User: How can a nanobody grip a site where greasy side chains lie among acidic groups and exposed loop backbone? My target is a bacterial VapC family toxin from a type II toxin-antitoxin system.

Target sequence: MRYLLDTHTLLWWIDGQPLSEEANKVLEDFGNDVLVSVVSRWEISIKESKGRLQPPSDLPELIADSGFDVLPVRWAHARRISELPPHHLDPFDRMLVAQAMEESCVILSRDPHLGAYDVDVVRA

Starting nanobody: QLQLVESGGGLVQAGGSLRLSCTASGSVRVWGWFRQGPGKEREFVAYIIINVGRTYYADSVKGRFTISRDNAKNTLYLQMNSLKSEDTAVYYCAAGPSLAGGLNVWGKGTRVTVSS

Predicted starting complex, target first:
């Protein structure tokens, strides 16, 4: 099964915060393809530049050591943004939804607003 | 309300050492030091992720500065060795409830002046 982490779920995993039992089963099962979007790195960079977040300097190594793969942004992902209903305004979350649709991923997230989109969500 | 109080700043000669302290009034998960030099933007110095015990340092201070904590006193330390004139800054303690939540509580700062 293919899963896409939202930015908060990635950071909670990295800092050792407890996740739901279901999310832990997904992340610890090496038979699953767990993806981290470049968009999450972009969101982190924006917050870092504004002094709102200080990411670990070894974040790429932590992602790789967790068995996660990086999902780049593709033209089809960007195009799909225009087709999303206006359920919420965060451009980073809208791109993650578009990527999940195009790549047939289940999203791991605690954001209740994602339920308004035509994507499968596992509560983190 | 969570409050952070820094102490330990002062005047020190280049090559010297100084230890900063930051006492927190409550529980924190991400806890660290930032600084703002004259005419410069605030920059990251060091932080610790409490749950996993990972520490991170800016390249400019790596090998010279050490972050540590005393759980019993709820106090964060920054040991600064081999100080340089470019380390002159106001040093701020900052903390937050998680990496994702960011650093949302800041101290008032303590001044460090490194003279040549």
């Amino acid at each position: 099964m293919r899963y896409l982490l939202d930015t908060h779920t990635l950071l909670w995993w990295i800092d050792g915060q407890p996740l739901s039992e279901e999310a832990n089963k997904v992340l610890e099962d090496f038979g699953n393809d767990v993806l981290v979007s470049v968009v999450s790195r972009w969101e982190i960079s924006i917050k870092e530049s504004k002094g709102r977040l200080q990411p670990p300097s070894d974040l790429p190594e932590l992602i790789a050591d967790s068995g996660f793969d990086v999902l780049p942004v593709r033209w089809a992902h960007a195009r799909r943004i225009s087709e999303l209903p206006p359920h919420h305004l965060d451009p980073f979350d809208r791109m993650l939804v578009a990527q999940a649709m195009e790549e047939s991923c289940v999203i791991l997230s605690r954001d209740p607003h994602l339920g308004a989109y035509d994507v499968d969500v596992v509560r983190a | 309300q969570l409050q952070l109080v820094e102490s330990g700043g002062g005047l020190v000669q280049a090559g010297g050492s100084l230890r900063l302290s930051c006492t927190a009034s409550g529980s924190v998960r991400v806890w660290g030091w930032f600084r703002q030099g004259p005419g410069k933007e605030r920059e990251f110095v060091a932080y610790i992720i409490i749950n996993v015990g990972r520490t991170y340092y800016a390249d400019s201070v790596k090998g010279r500065f050490t972050i540590s904590r005393d759980n019993a006193k709820n106090t964060l330390y920054l040991q600064m060795n081999s100080l340089k004139s470019e380390d002159t800054a106001v040093y701020y303690c900052a903390a937050g409830p998680s990496l994702a939540g960011g650093l949302n509580v800041w101290g008032k700062g303590t001044r460090v002046t490194v003279s040549s």

Advisor: It has to cover the nonpolar surface while giving buried polar groups hydrogen-bond partners. The target presents His8, Leu11 and Asp15 on a helix, with Gln17 and the stretch from Arg52 to Asp58 in loops. All structures and binding effects here come from evaluating computer-built interfaces, not from measurement. Numbering is sequential along each chain, without an antibody scheme.

User: What does Leu103Gly do in the nanobody's CDR3?

Advisor: It is predicted to weaken binding greatly. Leu103 only grazes target Arg52, yet the glycine variant has no reliable modelled placement. A more flexible loop may be the cause.

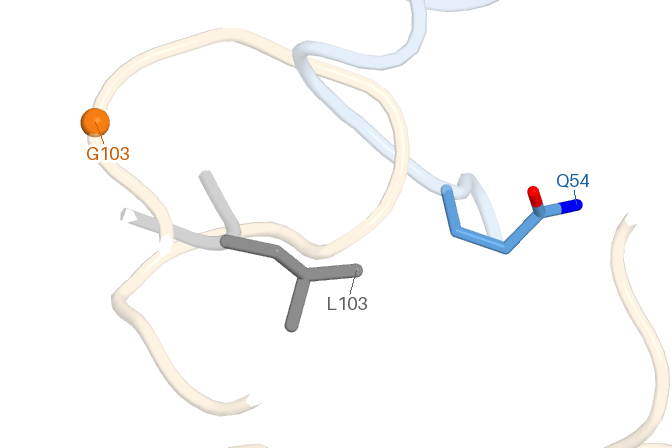
Leu103Gly laid onto the earlier pose near target Gln54, with the old side chain gray, the new residue orange and target residues blue. Throughout, dashed lines are the polar contacts of just the one model drawn; only those that persist from model to model count as bonds in the text.

User: And Tyr56Ala, beside CDR2?

Advisor: That variant ranks far lower. The tyrosine rests against target Pro56 and Asp58 and hydrogen-bonds to the aspartate. Alanine has neither ring nor hydroxyl, and the docking becomes uncertain.

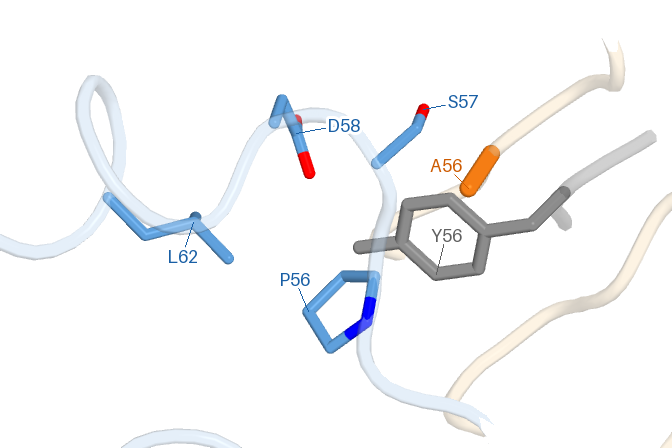
Tyr56Ala with target Pro56, Ser57, Asp58 and Leu62.

User: What about Ala100Asp in CDR3?

Advisor: Predicted binding is about the same. Aspartate keeps alanine's contacts with target His8 and Leu11 and adds a hydrogen bond to His8. The cost of partly burying a charge may cancel that gain, and alanine stays.

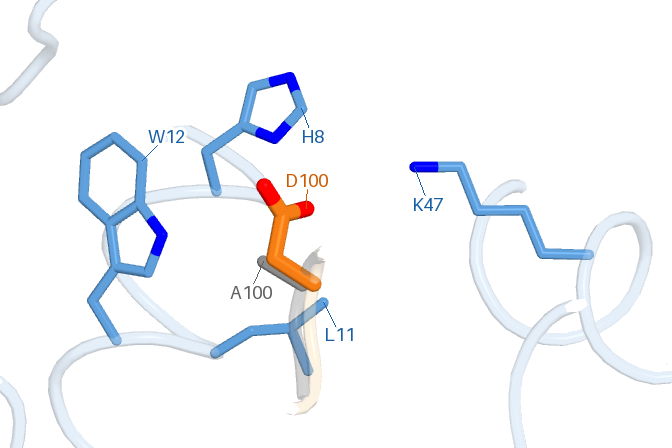
Ala100Asp with target His8, Leu11, Trp12 and Lys47.

User: How does Tyr56Leu fare?

Advisor: The modelled interaction gets much weaker, with no dependable binding orientation. Leucine is hydrophobic, but it offers no flat ring to target Pro56 and no hydroxyl to Asp58, which suggests that greasiness alone is insufficient.

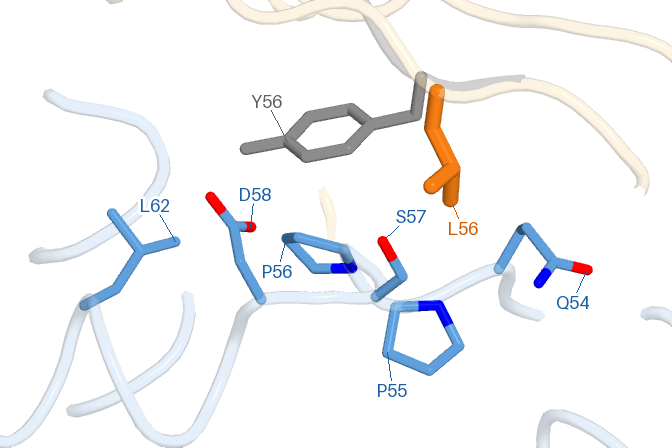
Tyr56Leu beside target Gln54 through Asp58 and Leu62.

User: What happens with Tyr47Arg/Gly102Lys?

Advisor: The pair is predicted to impair binding severely. Tyr47, just before CDR2, lies against target Gln54 and hydrogen-bonds to the backbone of Gln54 and Pro55, while Gly102 in CDR3 skims target Arg52 and Leu53. With both replaced by long cations, the nanobody cannot be placed reliably, and neither substitution can be blamed alone.

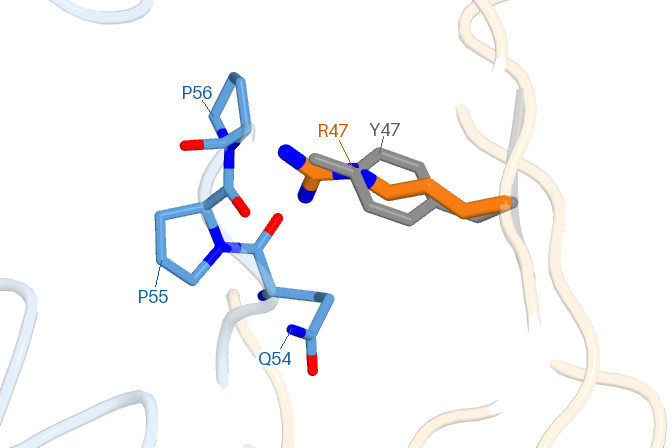
Tyr47Arg laid onto the earlier pose, with target Gln54, Pro55 and Pro56.

User: And Leu103Phe?

Advisor: This variant is predicted to bind more tightly and becomes the current lead. A glancing contact with target Arg52 gives way to an equally light one with Gln54, so direct contacts do not explain the gain. Given the glycine result, bulk here may support the shape of CDR3.

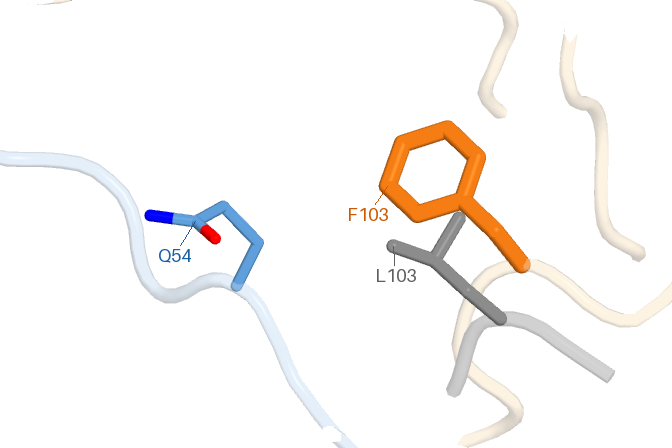
Leu103Phe near target Gln54.

User: With Phe103 in place, what does Tyr56Ala do?

Advisor: It again ranks far lower, without a trustworthy docked arrangement. Phe103 apparently cannot make up for removing the tyrosine's hold on target Pro56 and Asp58.

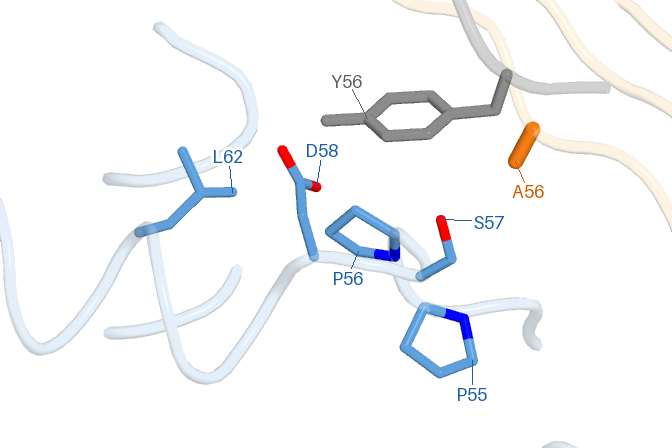
Tyr56Ala beside target Pro55 through Asp58 and Leu62.

User: How about Tyr47Trp?

Advisor: The ranking hardly moves, so Tyr47 stays. Tryptophan gives up the hydrogen bond to target Gln54's backbone but spreads across Gln54, Pro55 and Pro56. Elsewhere, binder Arg29 gains backbone partners in target Asp15 and Gly16, while binder Phe44, Arg54 and Ala100 lose contacts with target Gln54, Ile14 and His8, respectively. The exchanges seem to balance.

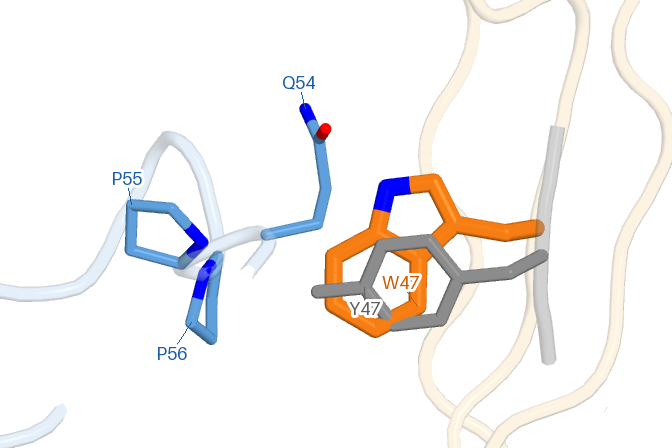
Tyr47Trp with target Gln54, Pro55 and Pro56.

User: What does Leu99His do in CDR3?

Advisor: Predicted binding weakens sharply. Leu99 nestles among target Leu11, Ile14, Asp15 and Pro56, and its backbone hydrogen-bonds to Asp15. Histidine leaves the complex poorly defined, plausibly because its polar ring suits this largely nonpolar patch badly.

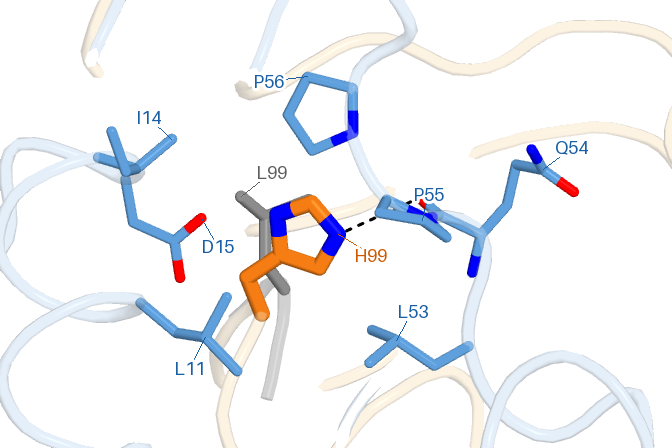
Leu99His among target Leu11, Ile14, Asp15, Leu53 and Pro56.

User: And Arg29Ser in CDR1?

Advisor: The modelled interaction gets stronger, and Ser29 joins Phe103 in the current lead. Arginine only brushes target Gln17, whereas serine hydrogen-bonds to it. A short hydroxyl side chain may meet that amide more easily than a long, flexible one.

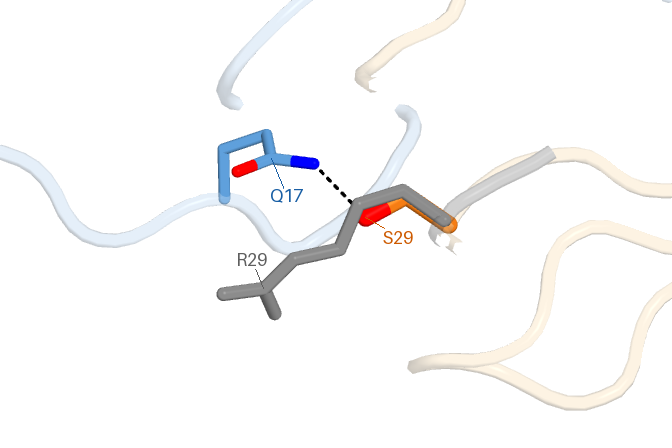
Arg29Ser with target Gln17.

User: What about Gly96Leu?

Advisor: It ranks far below the current lead. Gly96, early in CDR3, has no persistent target contact, yet leucine leaves the binding mode unresolved. The loop may need glycine's small size or backbone freedom.

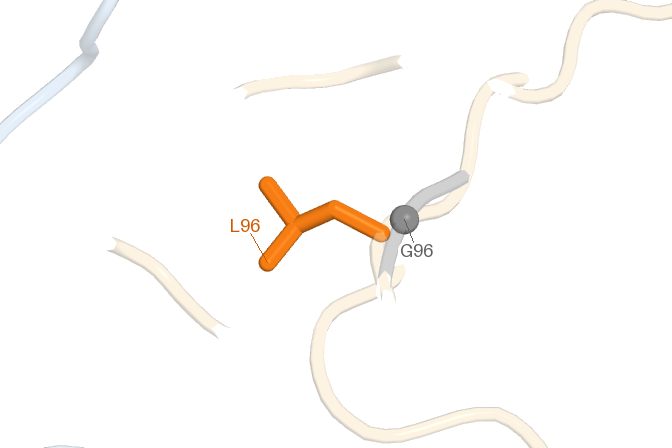
Gly96Leu, with no target residue close enough to draw.

User: How does Ala100Arg compare?

Advisor: It is predicted to bind far more weakly. Arginine still touches target His8 and Leu11 and adds a hydrogen bond to His8, but binder Ser29 and Ser98 lose contacts with target Gln17, and binder Asn51 loses its bond to target Gly16's backbone. Since aspartate is tolerated, arginine's length or positive charge may be shifting the nanobody.

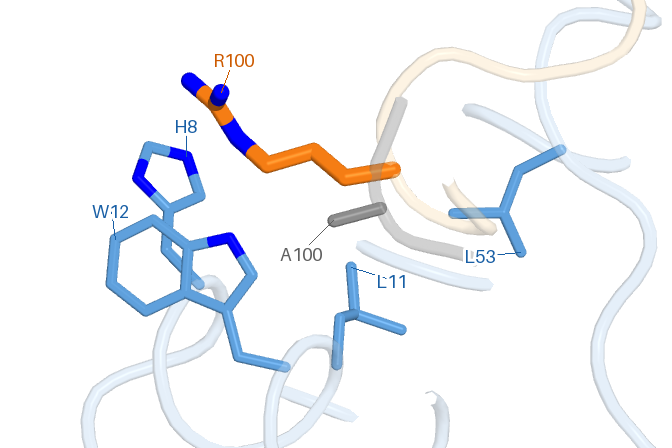
Ala100Arg with target His8, Leu11, Trp12 and Leu53.

User: And Tyr56Asn?

Advisor: The modelled interaction is much weaker. Asparagine hydrogen-bonds to target Pro55's backbone but gives up tyrosine's contacts with Pro56 and Asp58. Binder Phe34 now meets target Gln54, while binder Ser29, Asn51 and Leu99 lose contacts with target Gln17, Gly16 and Leu11, respectively. Alongside alanine and leucine, this suggests the position needs tyrosine's combination of ring, reach and hydroxyl.

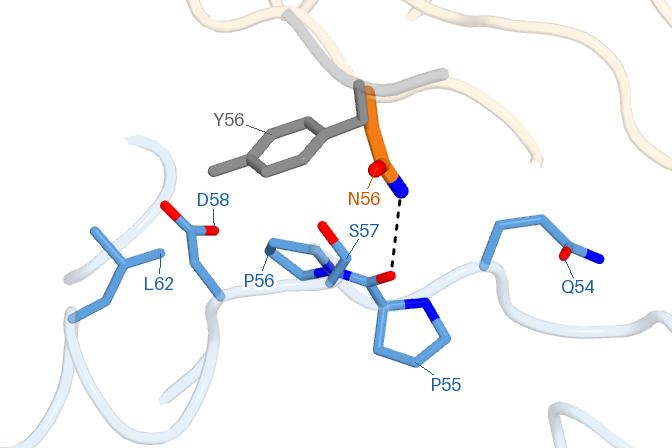
Tyr56Asn beside target Gln54 through Asp58 and Leu62.

User: What does Pro97Asn do in CDR3?

Advisor: Predicted binding is essentially unchanged, and proline stays. Both residues hydrogen-bond to target Gln17 through their own backbone, which probably makes the side chain secondary.

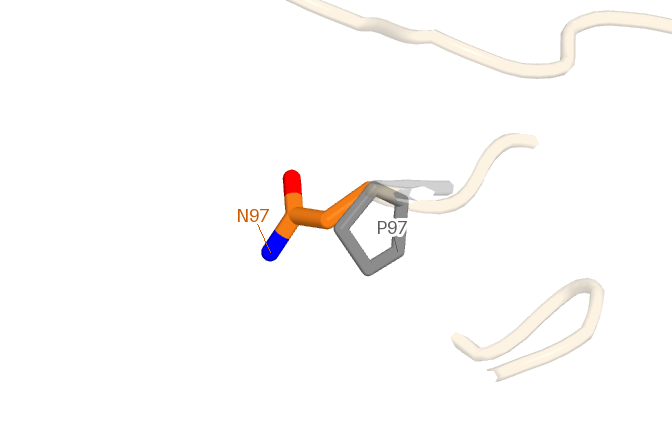
Pro97Asn, with no target residue near enough to show.

User: What about Ile49Leu/Asn104Gln?

Advisor: Together they are predicted to improve binding, and both enter the current lead. Leu49 in CDR2 lies against target Asp15 just as isoleucine does, and neither amide at CDR3 position 104 has a lasting target contact. New packing appears elsewhere, with binder Val52, Leu99 and Ala100 meeting target Asp15, Leu53 and Trp12, respectively. The loops may settle more snugly, though neither substitution can take the credit alone.

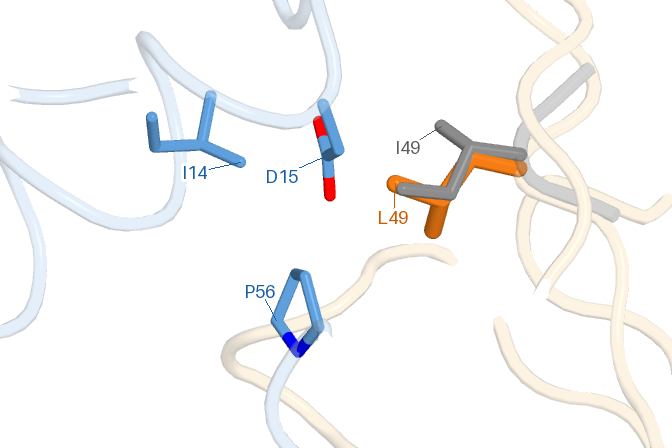
Ile49Leu with target Ile14, Asp15 and Pro56.

User: And Pro97Leu?

Advisor: It ranks about level with the current lead and is not kept. The backbone hydrogen bond to target Gln17 persists, as it does with asparagine.

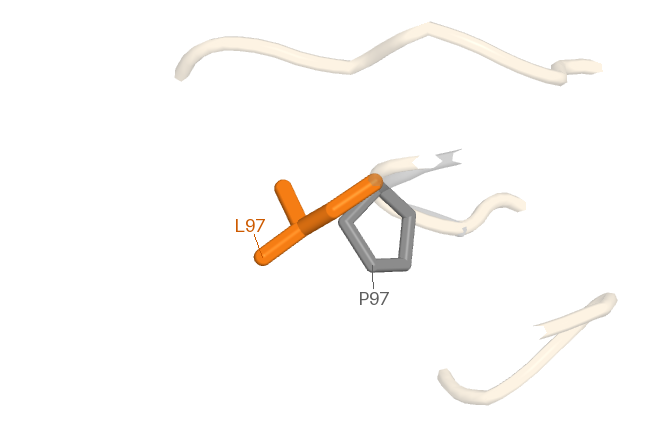
Pro97Leu, with no target residue within drawing range.

User: How does Leu49Phe fare?

Advisor: It is predicted to impair binding greatly. Phenylalanine keeps the contact with target Asp15 and reaches Pro56, but binder Ala100 loses target Trp12. The larger ring may crowd the interface and displace CDR3.

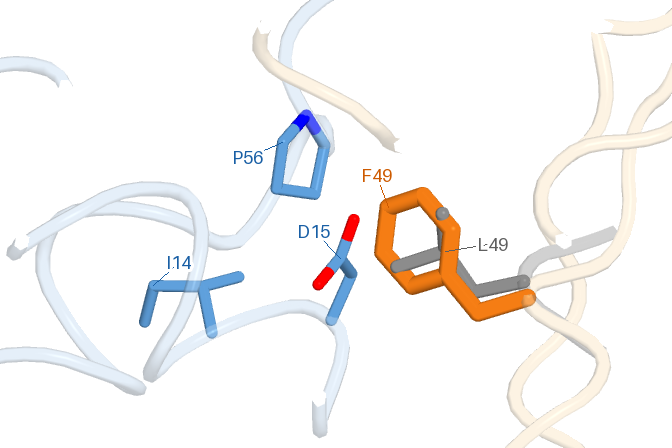
Leu49Phe with target Ile14, Asp15 and Pro56.

User: Which design ranks highest overall?

Advisor: The one carrying Arg29Ser/Ile49Leu/Leu103Phe/Asn104Gln. It ranks far above the start, and its interface is predicted with confidence.

Final sequence: QLQLVESGGGLVQAGGSLRLSCTASGSVSVWGWFRQGPGKEREFVAYILINVGRTYYADSVKGRFTISRDNAKNTLYLQMNSLKSEDTAVYYCAAGPSLAGGFQVWGKGTRVTVSS

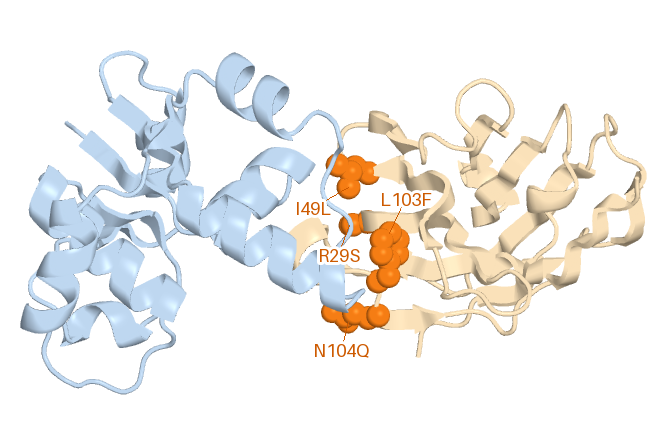
The final complex, with the target pale blue, the binder pale orange and side chains differing from the start as orange spheres.

User: So what does this target want from a binder?

Advisor: The predictions favor binder Tyr56 against target Pro56 and Asp58, and binder Leu99 in the nonpolar patch around target Leu11. Binder position 47 accepts tyrosine or tryptophan along the target's Gln54 loop. Around these, they favor serine at binder position 29 for target Gln17, an aliphatic residue at 49 against target Asp15, and a compact one at 100 beside target His8. Within CDR3, Gly96 and Phe103 are preferred despite little direct contact, Gln104 is supported only together with Leu49, and position 97 tolerates varied side chains.

In the binder, the predictions argue against shrinking Tyr56 or introducing histidine at 99, arginine at 100, phenylalanine at 49, leucine at 96, glycine at 103 or the Arg47/Lys102 pair. An added local contact appears to help only when the rest of the interface stays seated.